The target, a bacterial orphan protein: MAITKEQWQQLEDEMTSFMVNVRFSYQGHELSITRCRDGESKTVLAVYIDGAIQGKWMTQIKNLAEDAPQILPEVWCHKTISRYKPKDIAEIEKIYGKRRAKKAYPNLHDKLVWLSPYYSKASVLCRQFKKLKGLEITKAACLTIDPVLSLP

The starting design, a 68-residue minibinder: RKLTPEIREAIRRSRPRMLAFFEDNPSRDAAEFREALRAEDVDGIFEYIVGMGAVDELLRRDARERAQ

This is the structural model for those sequences.
């Protein structure tokens, strides 16, 4: 059953709180969404696929781990990072000048896309998951997952 | 943030729902929290809630539940 606009709002509200226990089914996989600590007073949402987050899956999207679930690029967060740190770019351009720096380092300003299980904002996670055709809610504390939900 | 009597009672009242809510949470962070909840370790529960930045949220939820 397709997730309604109202259900997405309730899911986003739950995902914004500290008490997050949302589960979906997608293409034969279970997705678990929880909130976990990310430093002293920062938290993030974590996306578990079949109960797992494996460090070896946190790769560039172009170098997907061979044992990664096929759905991982659709459900994990896409983090864009610079190939070189801004400080290093500035140093290289100071030494060579911009034109010669670009010749010596043709990839100096390249961006890399990494896969991360962590979303910093519930709205971003929800926007990504709304694109997933066939996504079904299997657990949410904020929602009544009730056999009568199909009634008018 | 200090563990006041108000927060202590909010933790005590909220403990059963928190325990049920976190029982099947897969994160390693949640394992320590579940143990604190099971043991009724109010100081450990408070430390986790502070680490989550969630003391005000706990109090809001507690107040909402008491109003029902």
């Amino acid at each position: 059953m397709a997730i309604t606009k109202e259900q997405w709002q309730q899911l986003e509200d739950e995902m914004t709180s500290f008490m997050v226990n949302v589960r979906f089914s997608y293409q034969g996989h279970e997705l678990s969404i929880t909130r976990c600590r990310d430093g002293e007073s920062k938290t993030v949402l974590a996306v578990y696929i079949d109960g797992a987050i494996q460090g070896k899956w946190m790769t560039q999207i172009k170098n997907l781990a061979e044992d990664a679930p096929q759905i991982l690029p659709e459900v994990w967060c896409h983090k864009t990072i610079s190939r070189y740190k801004p400080k290093d770019i500035a140093e290289i351009e100071k030494i060579y000048g911009k034109r010669r720096a670009k010749k010596a380092y043709p990839n100096l300003h390249d961006k890399l896309v990494w896969l991360s299980p962590y979303y910093s904002k519930a709205s971003v996670l929800c926007r990504q998951f709304k694109k997933l055709k066939g996504l079904e809610i299997t657990k949410a504390a904020c929602l009544t997952i009730d056999p009568v939900l199909s009634l008018p | 943030r200090k563990l006041t009597p108000e927060i202590r009672e909010a933790i005590r009242r909220s403990r059963p729902r928190m325990l049920a809510f976190f029982e099947d949470n897969p994160s390693r962070d949640a394992a320590e929290f579940r143990e604190a909840l099971r043991a009724e370790d109010v100081d450990g529960i408070f430390e986790y809630i502070v680490g989550m930045g969630a003391v005000d949220e706990l109090l809001r939820r507690d107040a909402r539940e008491r109003a029902q």

The site combined a hydrophobic target loop, carrying F18, M19 and V20, with more polar strands bearing R23, T34, R37 and Y48. Binder F21, F22, M52, A54, E57 and R61 gathered around that loop, while the binder stretch from D24 to D29 lay along the strands. All structures and binding effects here were computed, so they are plausible estimates rather than measurements.

Each candidate was made from, and compared with, the best design so far, called the reference. Residues belong to the binder unless marked as the target's.

## Candidate 1: position 40

E40->G was predicted to bind better and became the reference. Neither residue made lasting contact with the target from this loop. Elsewhere, N25 gained a hydrogen bond to the target V20 backbone and D29 met target C36, while F21 lost its backbone hydrogen bond to target N21. Glycine may have acted indirectly, by easing the turn between helices.

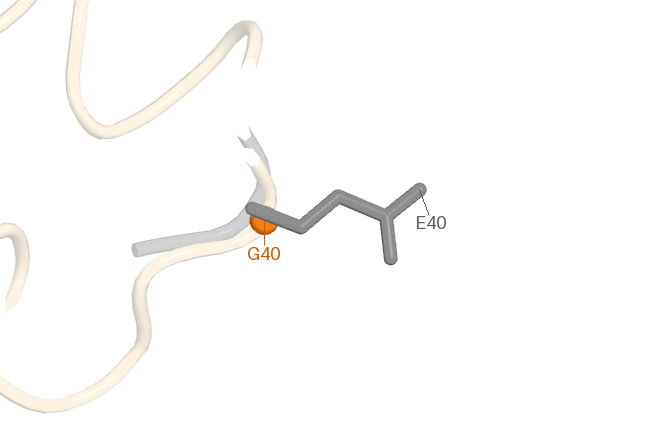
E40->G, with the old side chain gray and the new residue orange; target residues, blue in close-ups, are too distant to appear. Here and below, any dashes link polar atoms that lie close in one sampled model; a bond that most other predictions lack is treated as absent in the text.

## Candidate 2: position 17

R17->Y was expected to hurt. The arginine in helix 1 had only grazed target V148, whereas tyrosine rested against target M19, and F21 recovered its bond to target N21. These gains do not explain the decline.

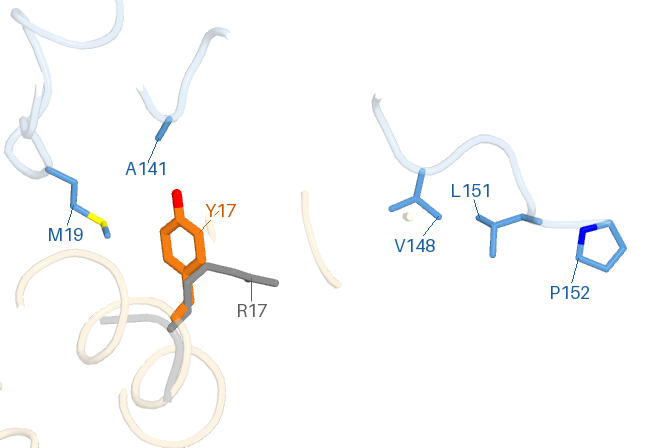
R17->Y near target M19, A141 and V148.

## Candidate 3: positions 22 and 57

F22->W + E57->N was far inferior by the score. F22 in helix 1 had covered target F18 and M19, while E57 in helix 4 had hydrogen-bonded to the target F18 backbone. The candidate could not be placed reliably on the target, and neither mutation can be blamed alone.

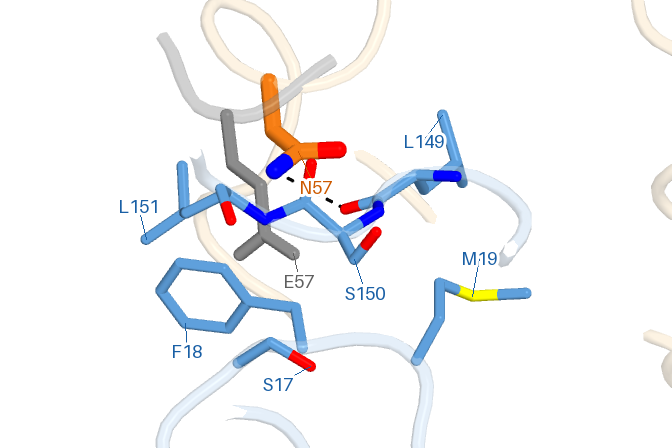
E57->N beside target S17, F18 and M19.

## Candidate 4: positions 57 and 65

E57->R + E65->R was predicted to destabilize the complex greatly, leaving no trustworthy binding geometry. Both mutations reversed charges on helix 4, but only E57 had held the target steadily. Arginine cannot accept hydrogen bonds as glutamate does, which makes position 57 the likelier cause.

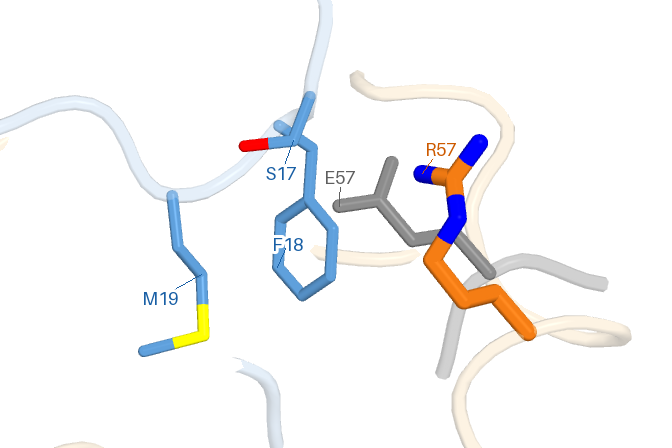
E57->R with target S17, F18 and M19.

## Candidate 5: position 65

E65->M left predicted binding about unchanged and was not kept. Methionine reached target V148, giving this helix 4 position a hydrophobic contact it had lacked. N25 lost its bond to target V20, perhaps offsetting that gain.

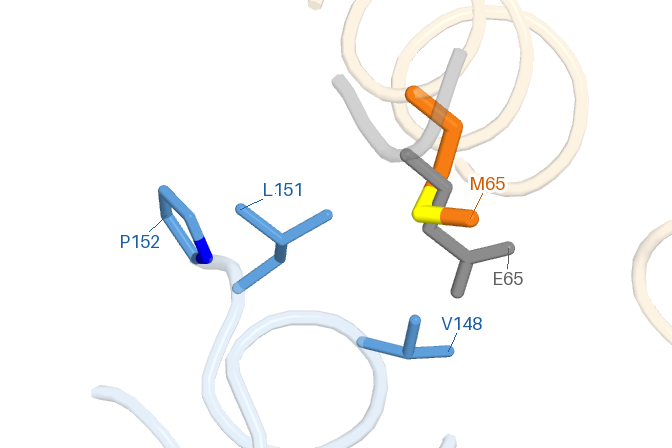
E65->M near target V148, L151 and P152.

## Candidate 6: positions 22 and 64

With F22->I + R64->I, the design was predicted to bind far worse. The pair removed the aromatic ring lying against target F18 and M19 and the helix 4 arginine touching target P152. The resulting complex was too uncertain to show what either isoleucine did.

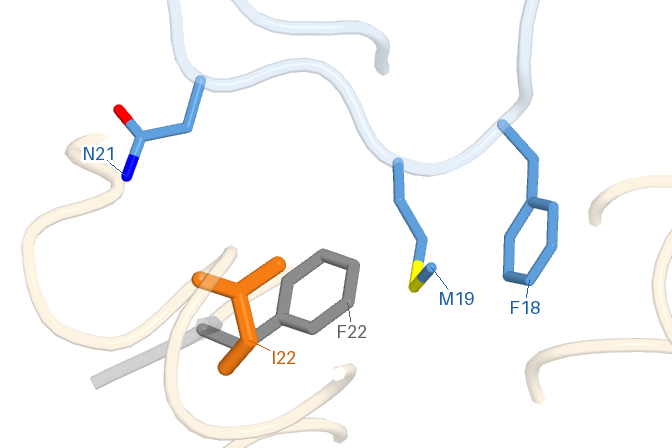
F22->I beside target F18, M19 and N21.

## Candidate 7: positions 22 and 54

F22->W + A54->V was inferior by the score. Both larger residues still touched target F18, and tryptophan also kept target M19. Contacts shifted around them: G51 gained a backbone hydrogen bond with target S41, but P26 left target T34 and M52 left target R35. The combined bulk may have nudged the binder out of position.

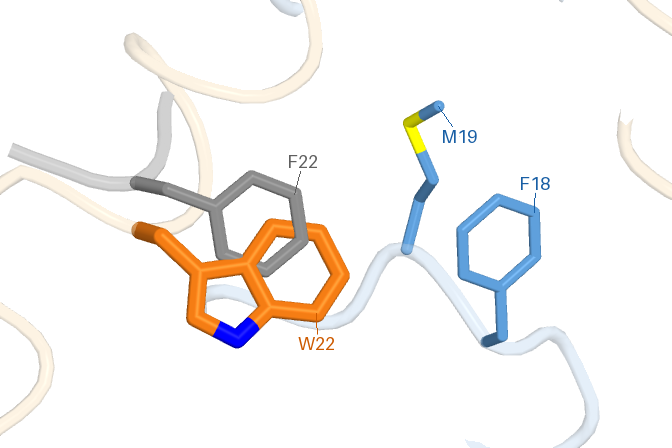
F22->W against target F18 and M19.

## Candidate 8: position 22

F22->L alone was predicted to destabilize the complex. Leucine lost target F18 and only brushed target M19, from which R61 also withdrew. Hydrophobicity was apparently not enough here without the reach and flat face of phenylalanine.

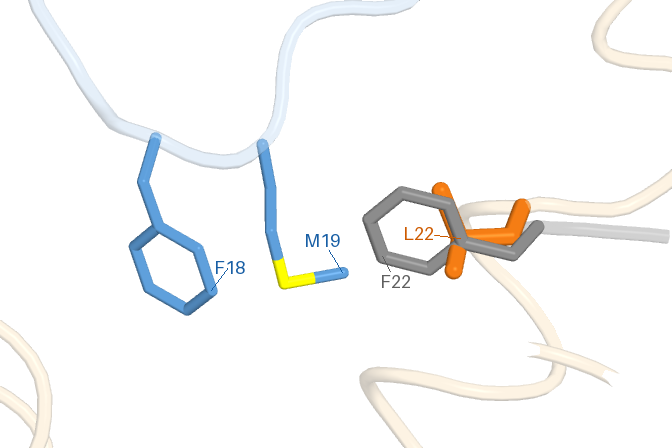
F22->L with target F18 and M19.

## Candidate 9: position 52

M52->A was expected to hurt binding. From helix 3, methionine had bridged target F18 and the target strand residues R35, R37 and T43. Alanine made only glancing contacts. New hydrogen bonds from N25 to target T34 and from G51 to target S41 seemingly could not replace that packing.

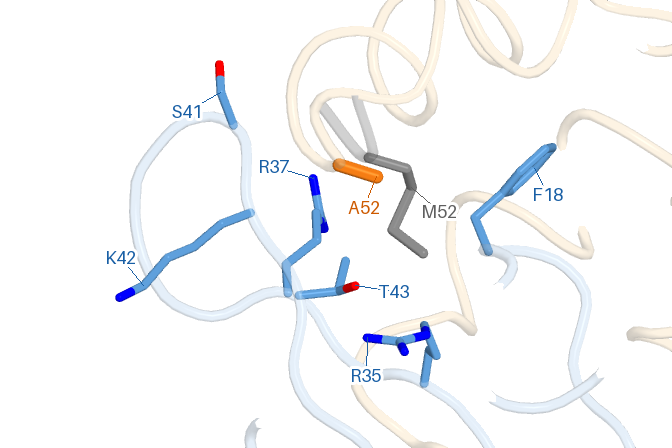
M52->A among target F18, R35, R37 and T43.

## Candidate 10: positions 18 and 61

M18->G + R61->H was predicted to bind much worse, with no dependable placement on the target. M18 had touched target F18 and M19, and R61 had engaged target S17 and M19. Glycine may also have loosened helix 1, but the two mutations' effects cannot be separated.

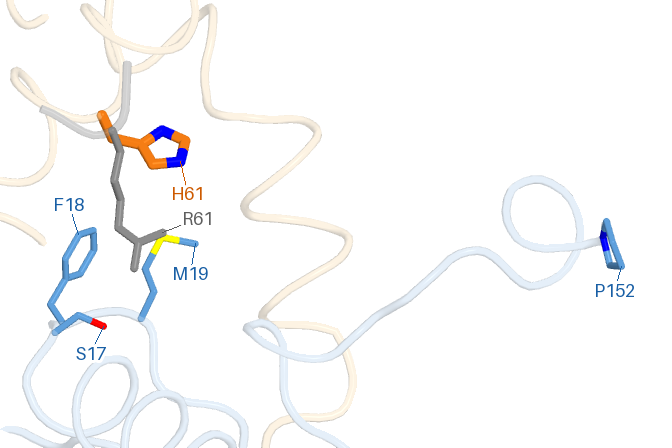
R61->H near target S17, M19 and P152.

## Candidate 11: position 61

By the score, R61->S was inferior. The long arginine in helix 4 had hydrogen-bonded to target S17 while lying along target M19. Serine, probably too short for either job, lost the bond and scarcely reached the methionine. F21 also slipped off target V20 and N21.

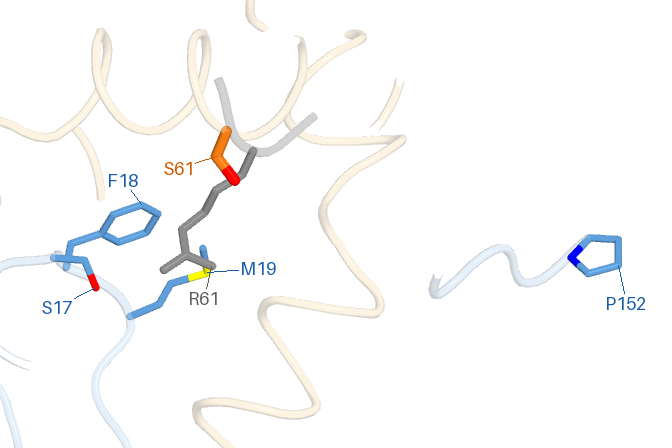
R61->S beside target S17, F18 and M19.

## Candidate 12: positions 51 and 52

G51->Y + M52->I was expected to hurt severely, and no reliable complex emerged. G51 had sat close to target R37, S41 and K42, possibly leaving no room for a ring. Branched isoleucine may also have fitted poorly where flexible methionine had lain.

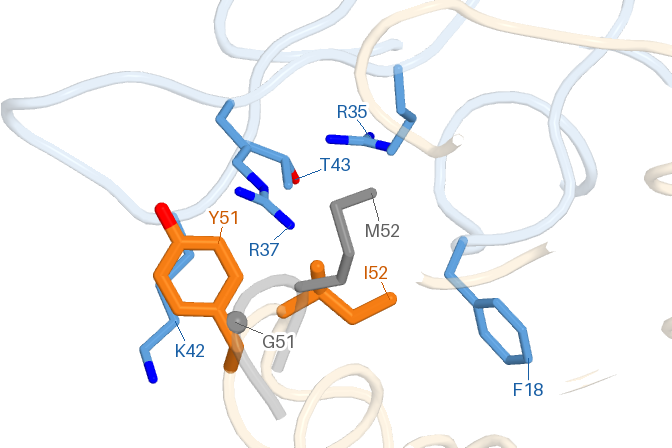
G51->Y + M52->I near target F18, R37, K42 and T43.

## Candidate 13: position 26

P26->Q was predicted to bind far better and joined G40 in the reference. Proline had rested on target T34 and Y48. Glutamine instead lay against target R23 and hydrogen-bonded to target E30 and S32, while R28 gained a bond to the target I53 backbone. A flexible amide in this loop probably suited the polar strands better than a rigid ring.

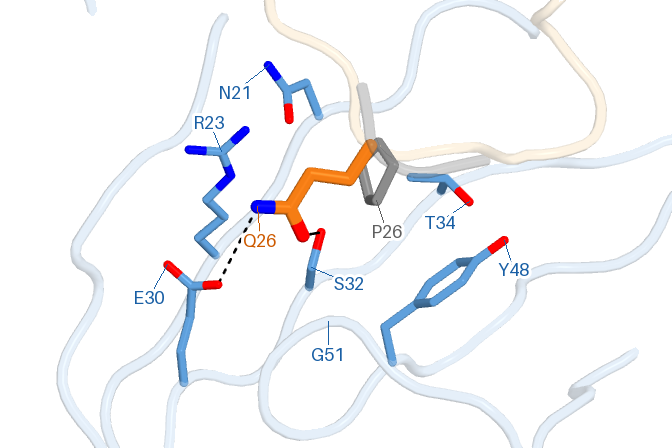
P26->Q among target R23, E30, S32, T34 and Y48.

## Candidate 14: position 57

E57->F was predicted to destabilize the complex strongly. The ring contacted target F18 and M19, but the hydrogen bond to the target F18 backbone disappeared, and R61 lost target M19. Even beside a hydrophobic patch, glutamate's polar anchor appeared to be worth more than added packing.

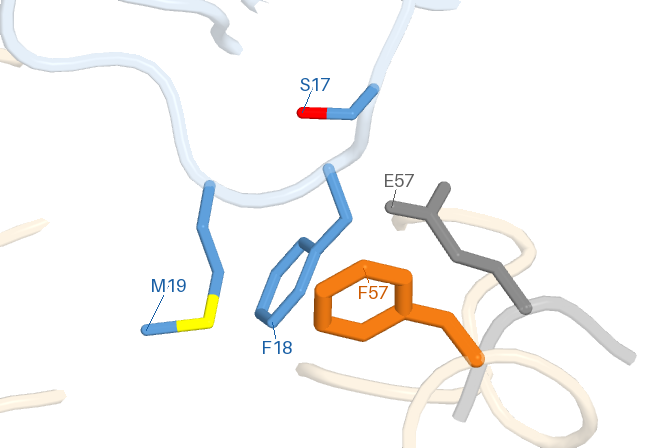
E57->F against target S17, F18 and M19.

## Candidate 15: positions 27 and 68

S27->Y + Q68->V was much inferior by the score. In the loop, serine had touched target T34, whereas tyrosine reached target Y48 and G51. R28 lost its bond to target I53, D29 left target C36, and F21 left target L149. Position 68 had no lasting contact in either form, so bulk at 27 is the more plausible cause.

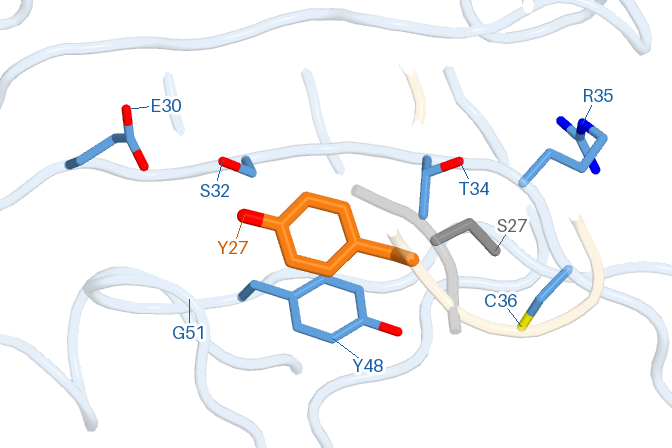
S27->Y near target T34, Y48 and G51.

## Candidate 16: positions 25 and 27

N25->V + S27->G was expected to help, and both mutations entered the reference. Valine traded asparagine's bond to the target V20 backbone for packing against target N21 and T34. Glycine gave up target T34 and only skimmed target Y48. Q26 now touched that tyrosine and E32 formed a salt bridge with target R37, although R28 and D29 lost hydrogen bonds. The loop may have settled more snugly, but the credit belongs to the pair.

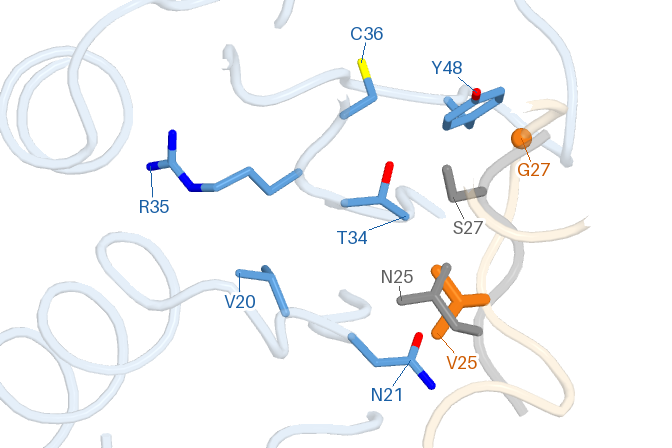
N25->V + S27->G with target V20, N21, T34 and Y48.

## Candidate 17: position 29

D29->V was predicted to bind worse. Aspartate in helix 2 had touched target C36 and held target R37 through both a salt bridge and a hydrogen bond to its backbone. Valine kept none of this, and binder E32 and Y48 also lost the arginine, suggesting that D29 had positioned it for them.

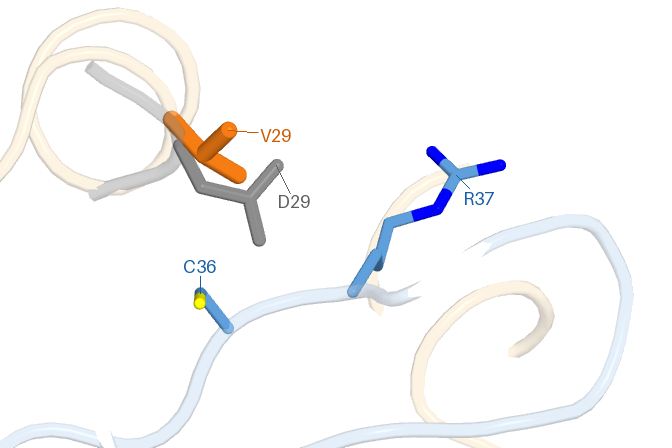
D29->V beside target C36 and R37.

## Candidate 18: position 65

E65->H was about level with the reference by the score and was not kept. Glutamate had by now been touching target V148; histidine instead hydrogen-bonded to the backbone of target L151 and P152, and R61 changed partners. These contacts at the target's possibly mobile chain end seemed to bring no net gain.

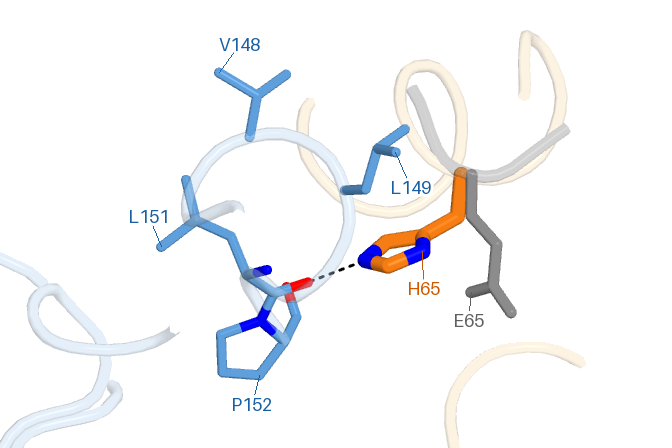
E65->H near target V148, L151 and P152.

## What the predictions favored

The best design was candidate 16, carrying N25->V + P26->Q + S27->G + E40->G, and it was predicted to bind far better than the start.

Its sequence: RKLTPEIREAIRRSRPRMLAFFEDVQGRDAAEFREALRAGDVDGIFEYIVGMGAVDELLRRDARERAQ

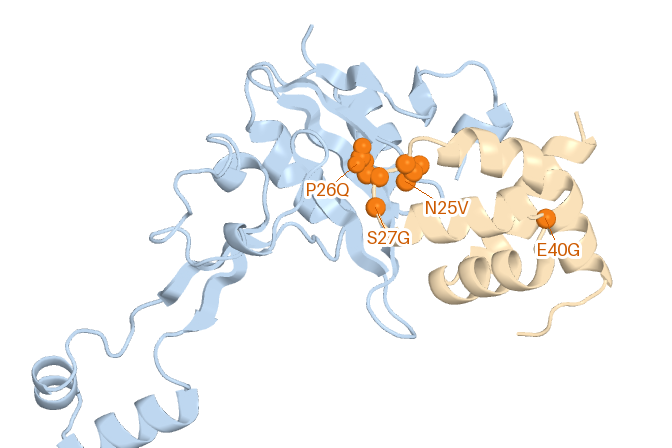
The final complex, with the target pale blue, the binder pale orange and side chains that differ from the start as orange spheres.

Around target F18 and M19, the predictions favored closely fitted hydrophobic residues: phenylalanine at 22 and a long, flexible methionine at 52. M18, F21 and A54 completed this patch, though none was mutated alone. At its rim, glutamate at 57 and arginine at 61 were preferred, each combining packing with hydrogen bonding.

Along the target strands, the favored design set D29 against target R37 and the untested D24 against target R23 and K139. The predictions preferred glutamine at 26, valine at 25 paired with glycine at 27, and glycine at 40, away from the interface.

They argued against shortening residues 22, 52 or 61, removing the carboxylate at 29 or 57, and placing tyrosine at 17. Large rings at 27 and 51 also looked unfavorable, though only paired mutations tested them. New contacts from position 65 made little predicted difference.